Side-chain preferences of an antibody Fv modelled against a Flavobacterium DUF4829 protein

A tryptophan flanked by isoleucine and valine marked the site, on the last strand of the target, a DUF4829 domain-containing protein from Flavobacterium. Helices bearing acidic residues lay around it. All structures and outcomes described here were computed, and no antibody was made or assayed.

Target sequence: MKYILITLLPILILFSSCKDQTKNNHFDITPEKIDFEKEIMNDIFLKIVDTVSFKQMYLPSPKHTEKSTEAQDTIKRVIMVDSVYAVDNELINQLEEFYDTKITLPNNKPGYKFDYKIYSENKTYNFIEASEAKLDSIWNVNPNNVNGIIYFSRIQFDDNIKFGALSVGFGAGPKAGRGFIIFIKLKNNKWVIDKVTSIWVS

Starting Fv: VH: QVQLVQSGSELKKPGASVKVSCKASGYHLHHRPMHWVRQAPGQGLEWMGWIFLLSLGITYADDFKGRFVFSLDTSVSTAYLQISSLKAEDTAVYYCARSSHLPGAFLYWGQGTLVTVSS VL: DIVMTQSPLSLPVTPGEPASISCKSSQSFLSDDNVKYFLAWYLQKPGQSPQLLIYWASKRYSGVPDRFSGSGSGTDFTLKISRVEAEDVGVYYCKQDYKEHAFGQGTKLEIK

Here is the predicted structure of the unmutated complex.
Amino acid sequence: MKYILITLLPILILFSSCKDQTKNNHFDITPEKIDFEKEIMNDIFLKIVDTVSFKQMYLPSPKHTEKSTEAQDTIKRVIMVDSVYAVDNELINQLEEFYDTKITLPNNKPGYKFDYKIYSENKTYNFIEASEAKLDSIWNVNPNNVNGIIYFSRIQFDDNIKFGALSVGFGAGPKAGRGFIIFIKLKNNKWVIDKVTSIWVS
Amino acid sequence: QVQLVQSGSELKKPGASVKVSCKASGYHLHHRPMHWVRQAPGQGLEWMGWIFLLSLGITYADDFKGRFVFSLDTSVSTAYLQISSLKAEDTAVYYCARSSHLPGAFLYWGQGTLVTVSS
Amino acid sequence: DIVMTQSPLSLPVTPGEPASISCKSSQSFLSDDNVKYFLAWYLQKPGQSPQLLIYWASKRYSGVPDRFSGSGSGTDFTLKISRVEAEDVGVYYCKQDYKEHAFGQGTKLEIK
């Protein structure tokens, strides 16, 4: 019972919890083995999508959308999500410059397939996997149903893991794409967007 | 460690066709557009346009609308430039070029493919 | 239809002397957040593919010597080389990267 365990706290010396050290054999993961950037995406992924898609990234014309903006069965914005790509040196240089710091711990991890499905419980976006077949099928047949394509880098952190940066690409249509750097910071034990800056337009 | 490796030089007669390949390694083709750049002998660089898988977009510069066709084959990570009805004035080095994810500037260039069109 | 105009088109330089290349755009192309000009400078050494020197008008690409600098705003941009070295020989191009892409005509730098 929980209360019995709590009352055993004065018997911390019976930490034969040294005996409970066996859980350490399965769960004693050093911080450097935990992929902090994936957990941080829990705080910021939807905010990133809001940020890069909100600026009228050539979304369907309001003339053709419900101007009441939300029909109550509001049509969710369809966002294709592509693979996460590795950090490059120019991103590291930009993090160093923006926060006036030196990076000695570059993120050398390879890209990975982003698990967008864990963010499916939202009222704004319908996330789908980007693939060659899906791109062709969706973009060419129903261009007005796809609101954008997002792809982004792994996060480069400063050495103290208080600041970070990632690059983000967002395509709003066949001839419309933009790139951003998103600077993030730890605030009140949550990661927040600190600055967004434009880095390319296609 | 992105690399763009182009196919070898071509000698063609007027009216023929040529297909230049550009094989990418180190990155997937679909994250940034592939651009094509022409350089006629002794002349400057001339942007021809781009092809971008994620948007399924193709843009040709005005002077390259018509006989010039860009395509992609993602199964072999290769971009193609096809030129039909070749003319003597198509004699040039053709480059593929690509940006990184950060600046839009062309960081990665193929070695160039010389296409010579002569009778 | 953006036109990029370079001057001079030919630039003979005594080794150790400075060099300056102008690039003018027919239209302004400031980024949407009004922070950056998407203008790049390239060097094509003899027999080679072009190499990136400067991006966003003024940022040196990693590994480019600090004797190279870019500046400018609006429609007027400049590449400067503080002390020209023999390895700087080649053709310099400015290029606009904002929606429409266009190269300048090139400036051939030679040691005289």

The prefixes H: and L: denote the antibody's heavy and light chains, each numbered sequentially, while unprefixed residues belong to the target. Each trial was built on, and compared with, the best design so far, termed the reference.

1. The first trial examined H:p.Leu53Arg in CDR-H2, and predicted binding was enhanced. The leucine had rested against Leu135, whereas the arginine formed salt bridges with Glu132 and Asp136 and a hydrogen bond to the Glu132 backbone. A long cationic side chain probably suited this acidic patch, and the mutation was retained.

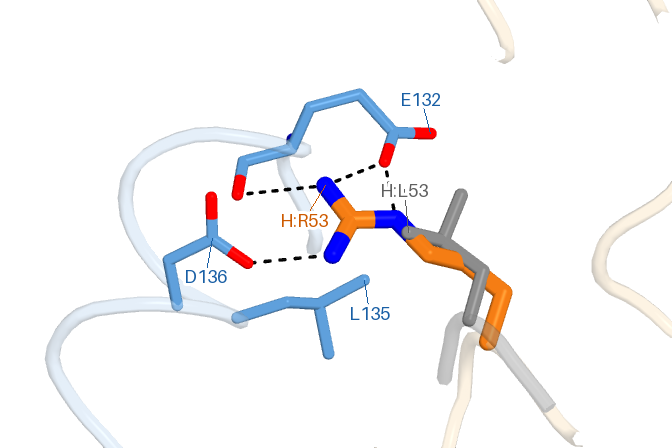
H:p.Leu53Arg beside Glu132, Leu135 and Asp136, with the old side chain gray, the new one orange and target residues blue. Only one of the repeated predictions is pictured each time, with dashes for its possible hydrogen bonds; the text follows the consensus of the predictions, so the two can differ.

2. In the modelling, H:p.His31Gln in CDR-H1 appeared to boost binding. Glutamine preserved the hydrogen bonds to Asp82 and Tyr151, gave up packing against Tyr85 and added a hydrogen bond to the Ser83 backbone. Its flexible amide may have reached these polar partners more easily than the ring did. It joined the reference.

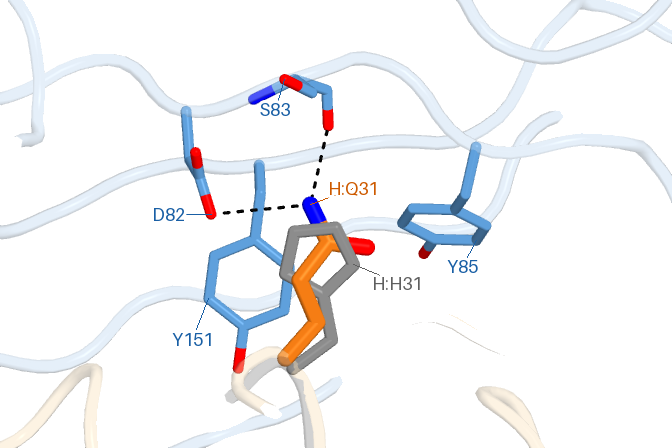
H:p.His31Gln among Asp82, Ser83, Tyr85 and Tyr151.

3. Predicted affinity after H:p.His101Phe in CDR-H3 stood far below that of the reference. Histidine had lain against Tyr85, its backbone hydrogen-bonded to Trp200. Phenylalanine met Ser167 and Ile199 instead, and H:Gln31 lost its hydrogen bonds. The larger, nonpolar ring apparently seated the antibody differently, and it was not kept.

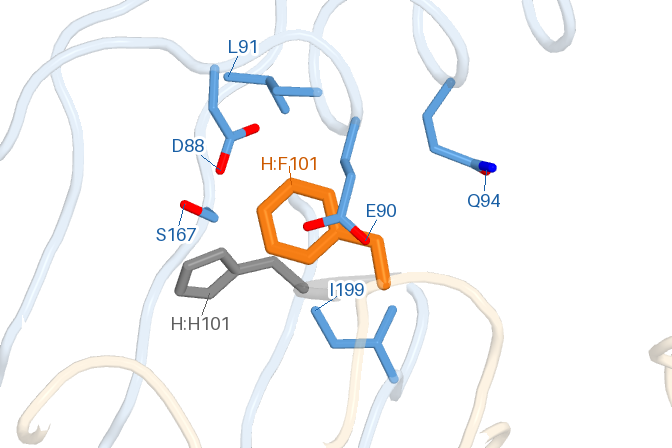
H:p.His101Phe near Asp88, Ser167 and Ile199, with the old binder superposed on the new pose.

4. When L:p.Asp97Ala was applied to CDR-L3, computed binding fell sharply. The aspartate had only grazed Val201, yet the variant could not be placed reliably and was discarded. Target contacts did not explain the loss, although the carboxylate might have supported the loop's shape.

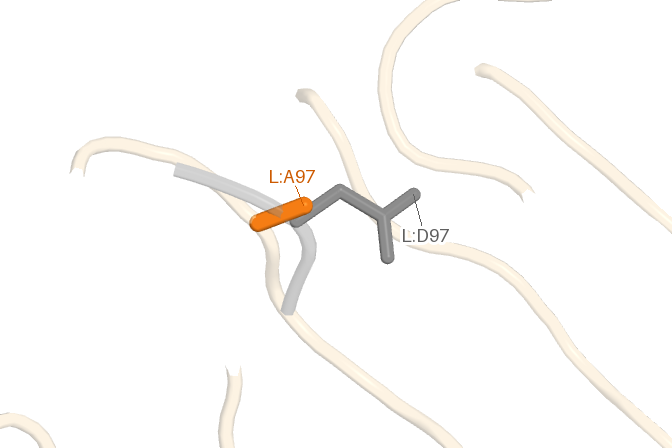
L:p.Asp97Ala, with the variant superposed on the earlier design's pose.

5. The variant carrying L:p.Phe38Asn in CDR-L1 was predicted to bind far more loosely than the reference. Phenylalanine had covered Ile199, Trp200 and Val201, and with asparagine no dependable binding arrangement emerged. A small polar amide was presumably a poor partner for this hydrophobic stretch, and phenylalanine stayed.

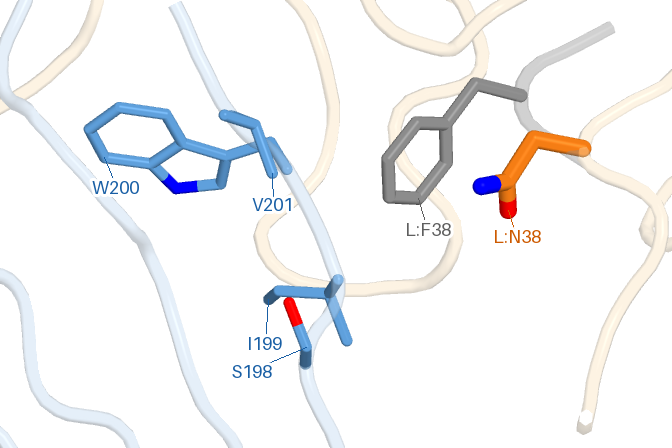
L:p.Phe38Asn opposite Ser198, Ile199, Trp200 and Val201.

6. The prediction for L:p.Tyr55Lys in the framework, together with L:p.Lys99Asn in CDR-L3, was a large loss of binding. The tyrosine's packing and hydrogen bond with Glu90 gave way to a salt bridge. L:Asn99 hydrogen-bonded to the Val201 backbone but lacked the former lysine's packing against Val201 and Ser202. The antibody shifted, parting H:Gln31 from Tyr151 and H:Arg32 from Trp200. Neither mutation could be blamed alone, and both were dropped.

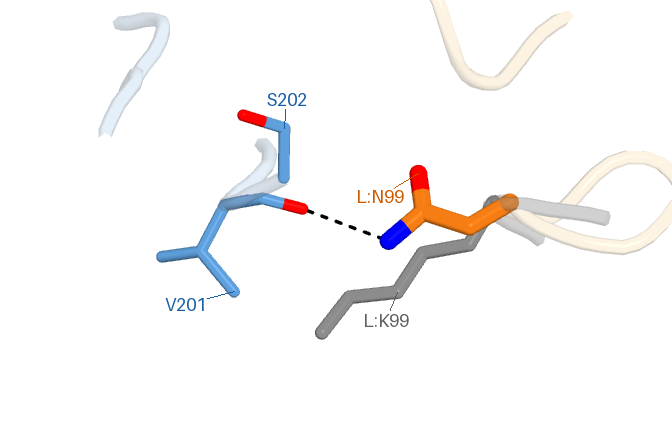
L:p.Lys99Asn beside Val201 and Ser202, with the old binder superposed on the new pose.

7. This trial examined H:p.Gly104Phe in CDR-H3, and predicted binding was diminished. Glycine had scarcely reached Ile199 and Trp200. The new ring leaned on Trp200, but H:Arg32 lost its own contact there and the H:Gln31 backbone lost its hydrogen bond to Tyr151. The added bulk seemed to displace existing interactions, and glycine was kept.

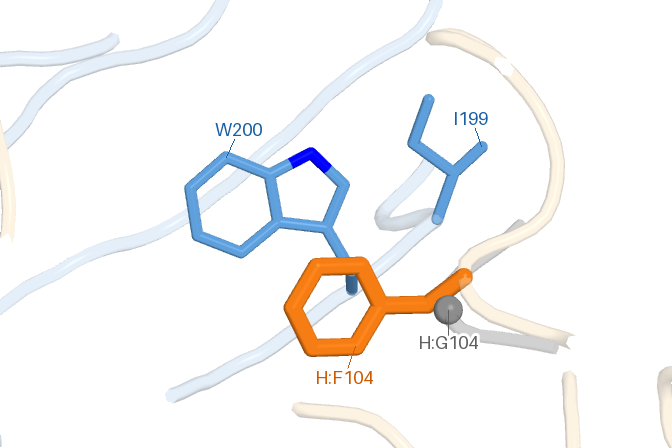
H:p.Gly104Phe next to Ile199 and Trp200.

8. In the modelling, H:p.His101Arg appeared to compromise binding severely. Arginine reproduced histidine's contacts with Tyr85 and Trp200, but H:Arg32 left Trp200, and hydrogen bonds from H:Gln31 to Ser83 and from H:Ser55 to Pro174 disappeared. As with phenylalanine, a larger residue here may have disturbed the other loops. The reference was unchanged.

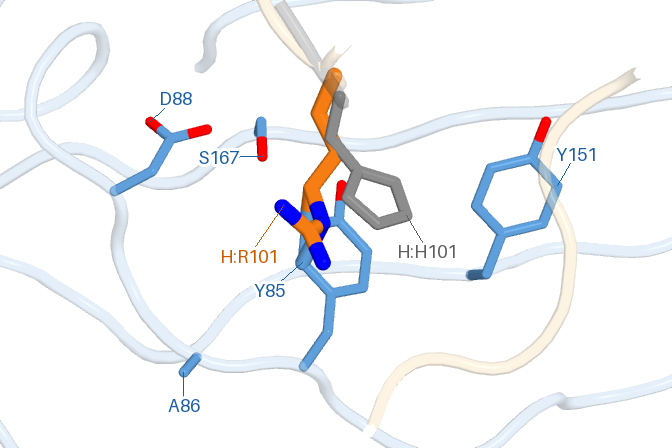
H:p.His101Arg among Tyr85, Asp88, Tyr151 and Ser167.

9. Computed affinity after L:p.Tyr61Val in CDR-L2 lay far below that of the reference. Tyrosine had pressed against Glu90, which the shorter, branched valine hardly reached. Elsewhere, H:Gln31 lost Tyr151 and H:Leu54 lost its backbone hydrogen bond to Trp139, suggesting an effect spread across the interface. Tyrosine remained.

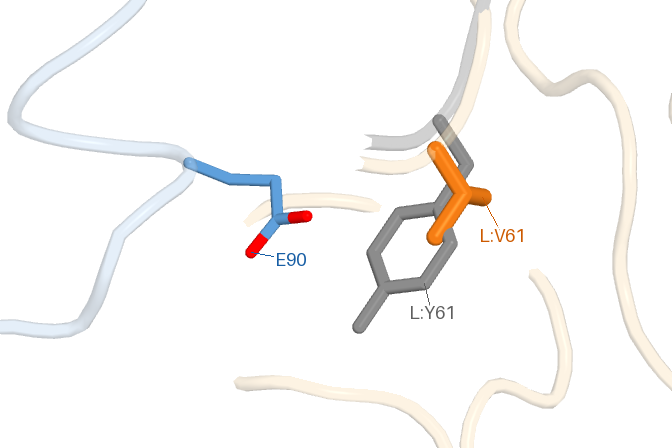
L:p.Tyr61Val beside Glu90.

10. When H:p.His101Asn and L:p.Phe38Tyr were applied together, expected binding dropped steeply. The original residues had both engaged Trp200, and the variant yielded no trustworthy placement from which to read new contacts. Either of these seemingly mild mutations, or both, could have been responsible, and neither was adopted.

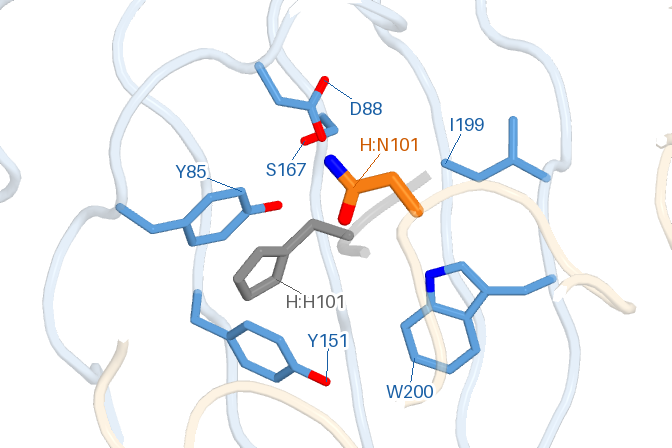
H:p.His101Asn near Tyr85, Tyr151 and Trp200, with the variant superposed on the earlier design's pose.

11. The variant combining H:p.Ser55Leu in CDR-H2 with H:p.Pro103Ser in CDR-H3 was predicted to bind more tightly than the reference. H:Ser55 had touched Pro174 and hydrogen-bonded to its backbone. Leucine nestled among Trp139, Ile149, Gly171 and Pro174, with a backbone hydrogen bond to Trp139, although H:Arg53 and H:Leu54 withdrew from Leu135. H:Ser103, like the proline, merely brushed Ile199 and Trp200. Hydrophobic burial of the leucine was the likelier cause, but it was never tested alone. Both mutations were carried forward.

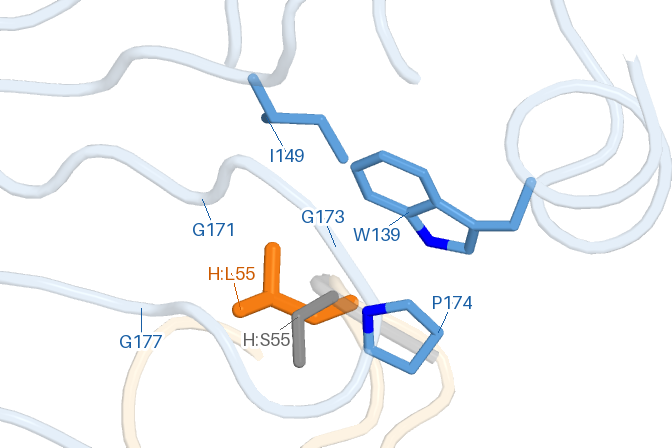
H:p.Ser55Leu among Trp139, Ile149, Gly171 and Pro174.

12. The prediction for H:p.Leu102Phe with H:p.Ser103Thr, both in CDR-H3, was a large loss of binding. Leucine had fitted among Asp88, Glu90, Leu91 and Ile181. Phenylalanine kept only Ile181 of these and met Gln94 and Ile199, while threonine made no lasting target contact. H:Arg32 also lost Trp200, and H:Trp50 lost Lys175. The ring may have been too bulky, though the mutations were not separated. Both were rejected.

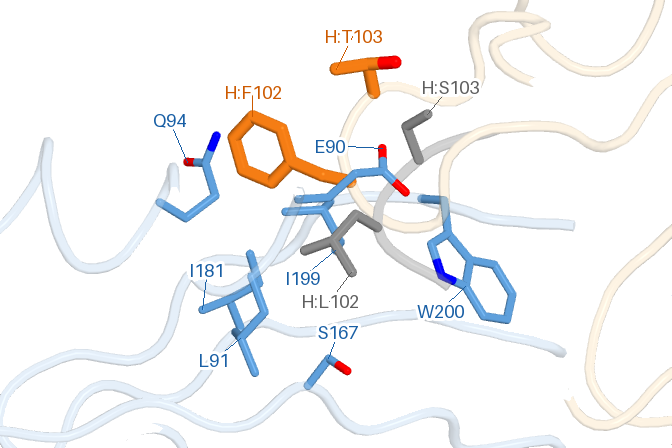
H:p.Leu102Phe and H:p.Ser103Thr near Glu90, Leu91, Gln94, Ile181 and Ile199.

13. This trial examined L:p.Tyr61His, and predicted binding was essentially unaffected. Histidine lacked tyrosine's contact with Glu90, and the L:Ser62 backbone lost its hydrogen bond to that residue. Packing against Glu90 therefore seemed dispensable here, so valine's penalty may instead have reflected its branching or lack of a ring. The reference kept tyrosine.

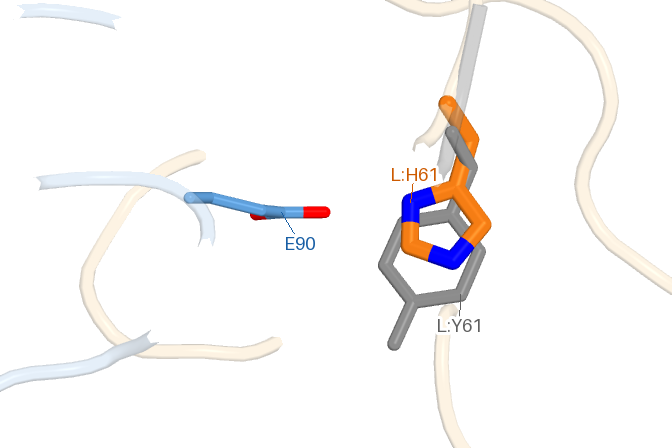
L:p.Tyr61His beside Glu90.

14. The L:p.Lys99Ser variant appeared neutral for modelled binding. Serine preserved the hydrogen bond between its backbone and that of Val201, and exchanged lysine's packing for a hydrogen bond to the Ser202 backbone. The main chain perhaps mattered more than the side chain at this position. The mutation was not retained.

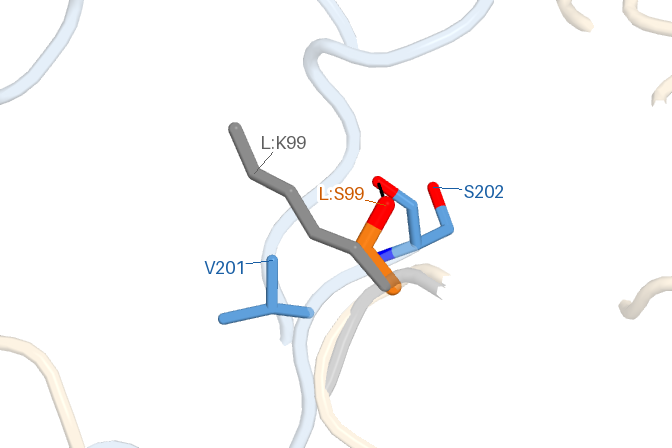
L:p.Lys99Ser beside Val201 and Ser202.

The best design overall came from trial 11 and carried H:p.His31Gln, H:p.Leu53Arg, H:p.Ser55Leu and H:p.Pro103Ser. Its interface was modelled with confidence, and it was predicted to bind far better than the starting Fv.

Final Fv: VH: QVQLVQSGSELKKPGASVKVSCKASGYHLHQRPMHWVRQAPGQGLEWMGWIFRLLLGITYADDFKGRFVFSLDTSVSTAYLQISSLKAEDTAVYYCARSSHLSGAFLYWGQGTLVTVSS VL: DIVMTQSPLSLPVTPGEPASISCKSSQSFLSDDNVKYFLAWYLQKPGQSPQLLIYWASKRYSGVPDRFSGSGSGTDFTLKISRVEAEDVGVYYCKQDYKEHAFGQGTKLEIK

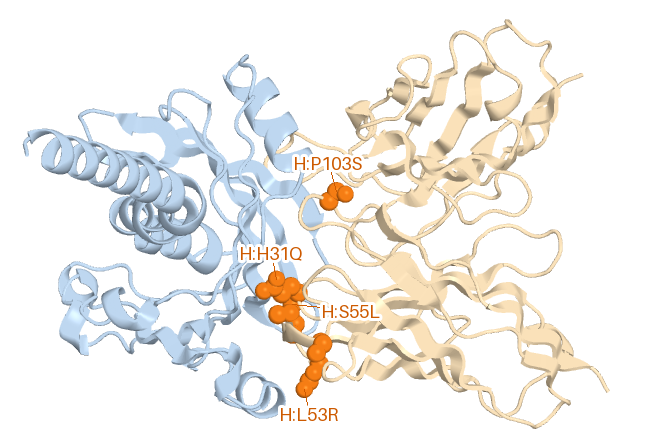
The final complex, with the target pale blue, the binder pale orange and side chains differing from the start as orange spheres.

Taken together, the predictions favored preserving the contacts around Ile199, Trp200 and Val201 while refining CDR-H1 and CDR-H2. The central region preferred phenylalanine at L:38, histidine at H:101, glycine at H:104 and, on paired evidence only, leucine at H:102. Further out, the predictions favored an amide at H:31 facing Asp82 and Ser83, and probably an aliphatic residue at H:55 against Trp139 and Ile149. A cation at H:53 helped when introduced, although its salt bridges were not evident in the final interface.

In the light chain, the predictions supported aspartate at L:97, a ring at L:61 and, less certainly, tyrosine at L:55, while L:99 accepted lysine or serine. They argued against enlarging CDR-H3 side chains, placing a small polar residue over the hydrophobic strand, or assuming that a residue with little target contact was free to change.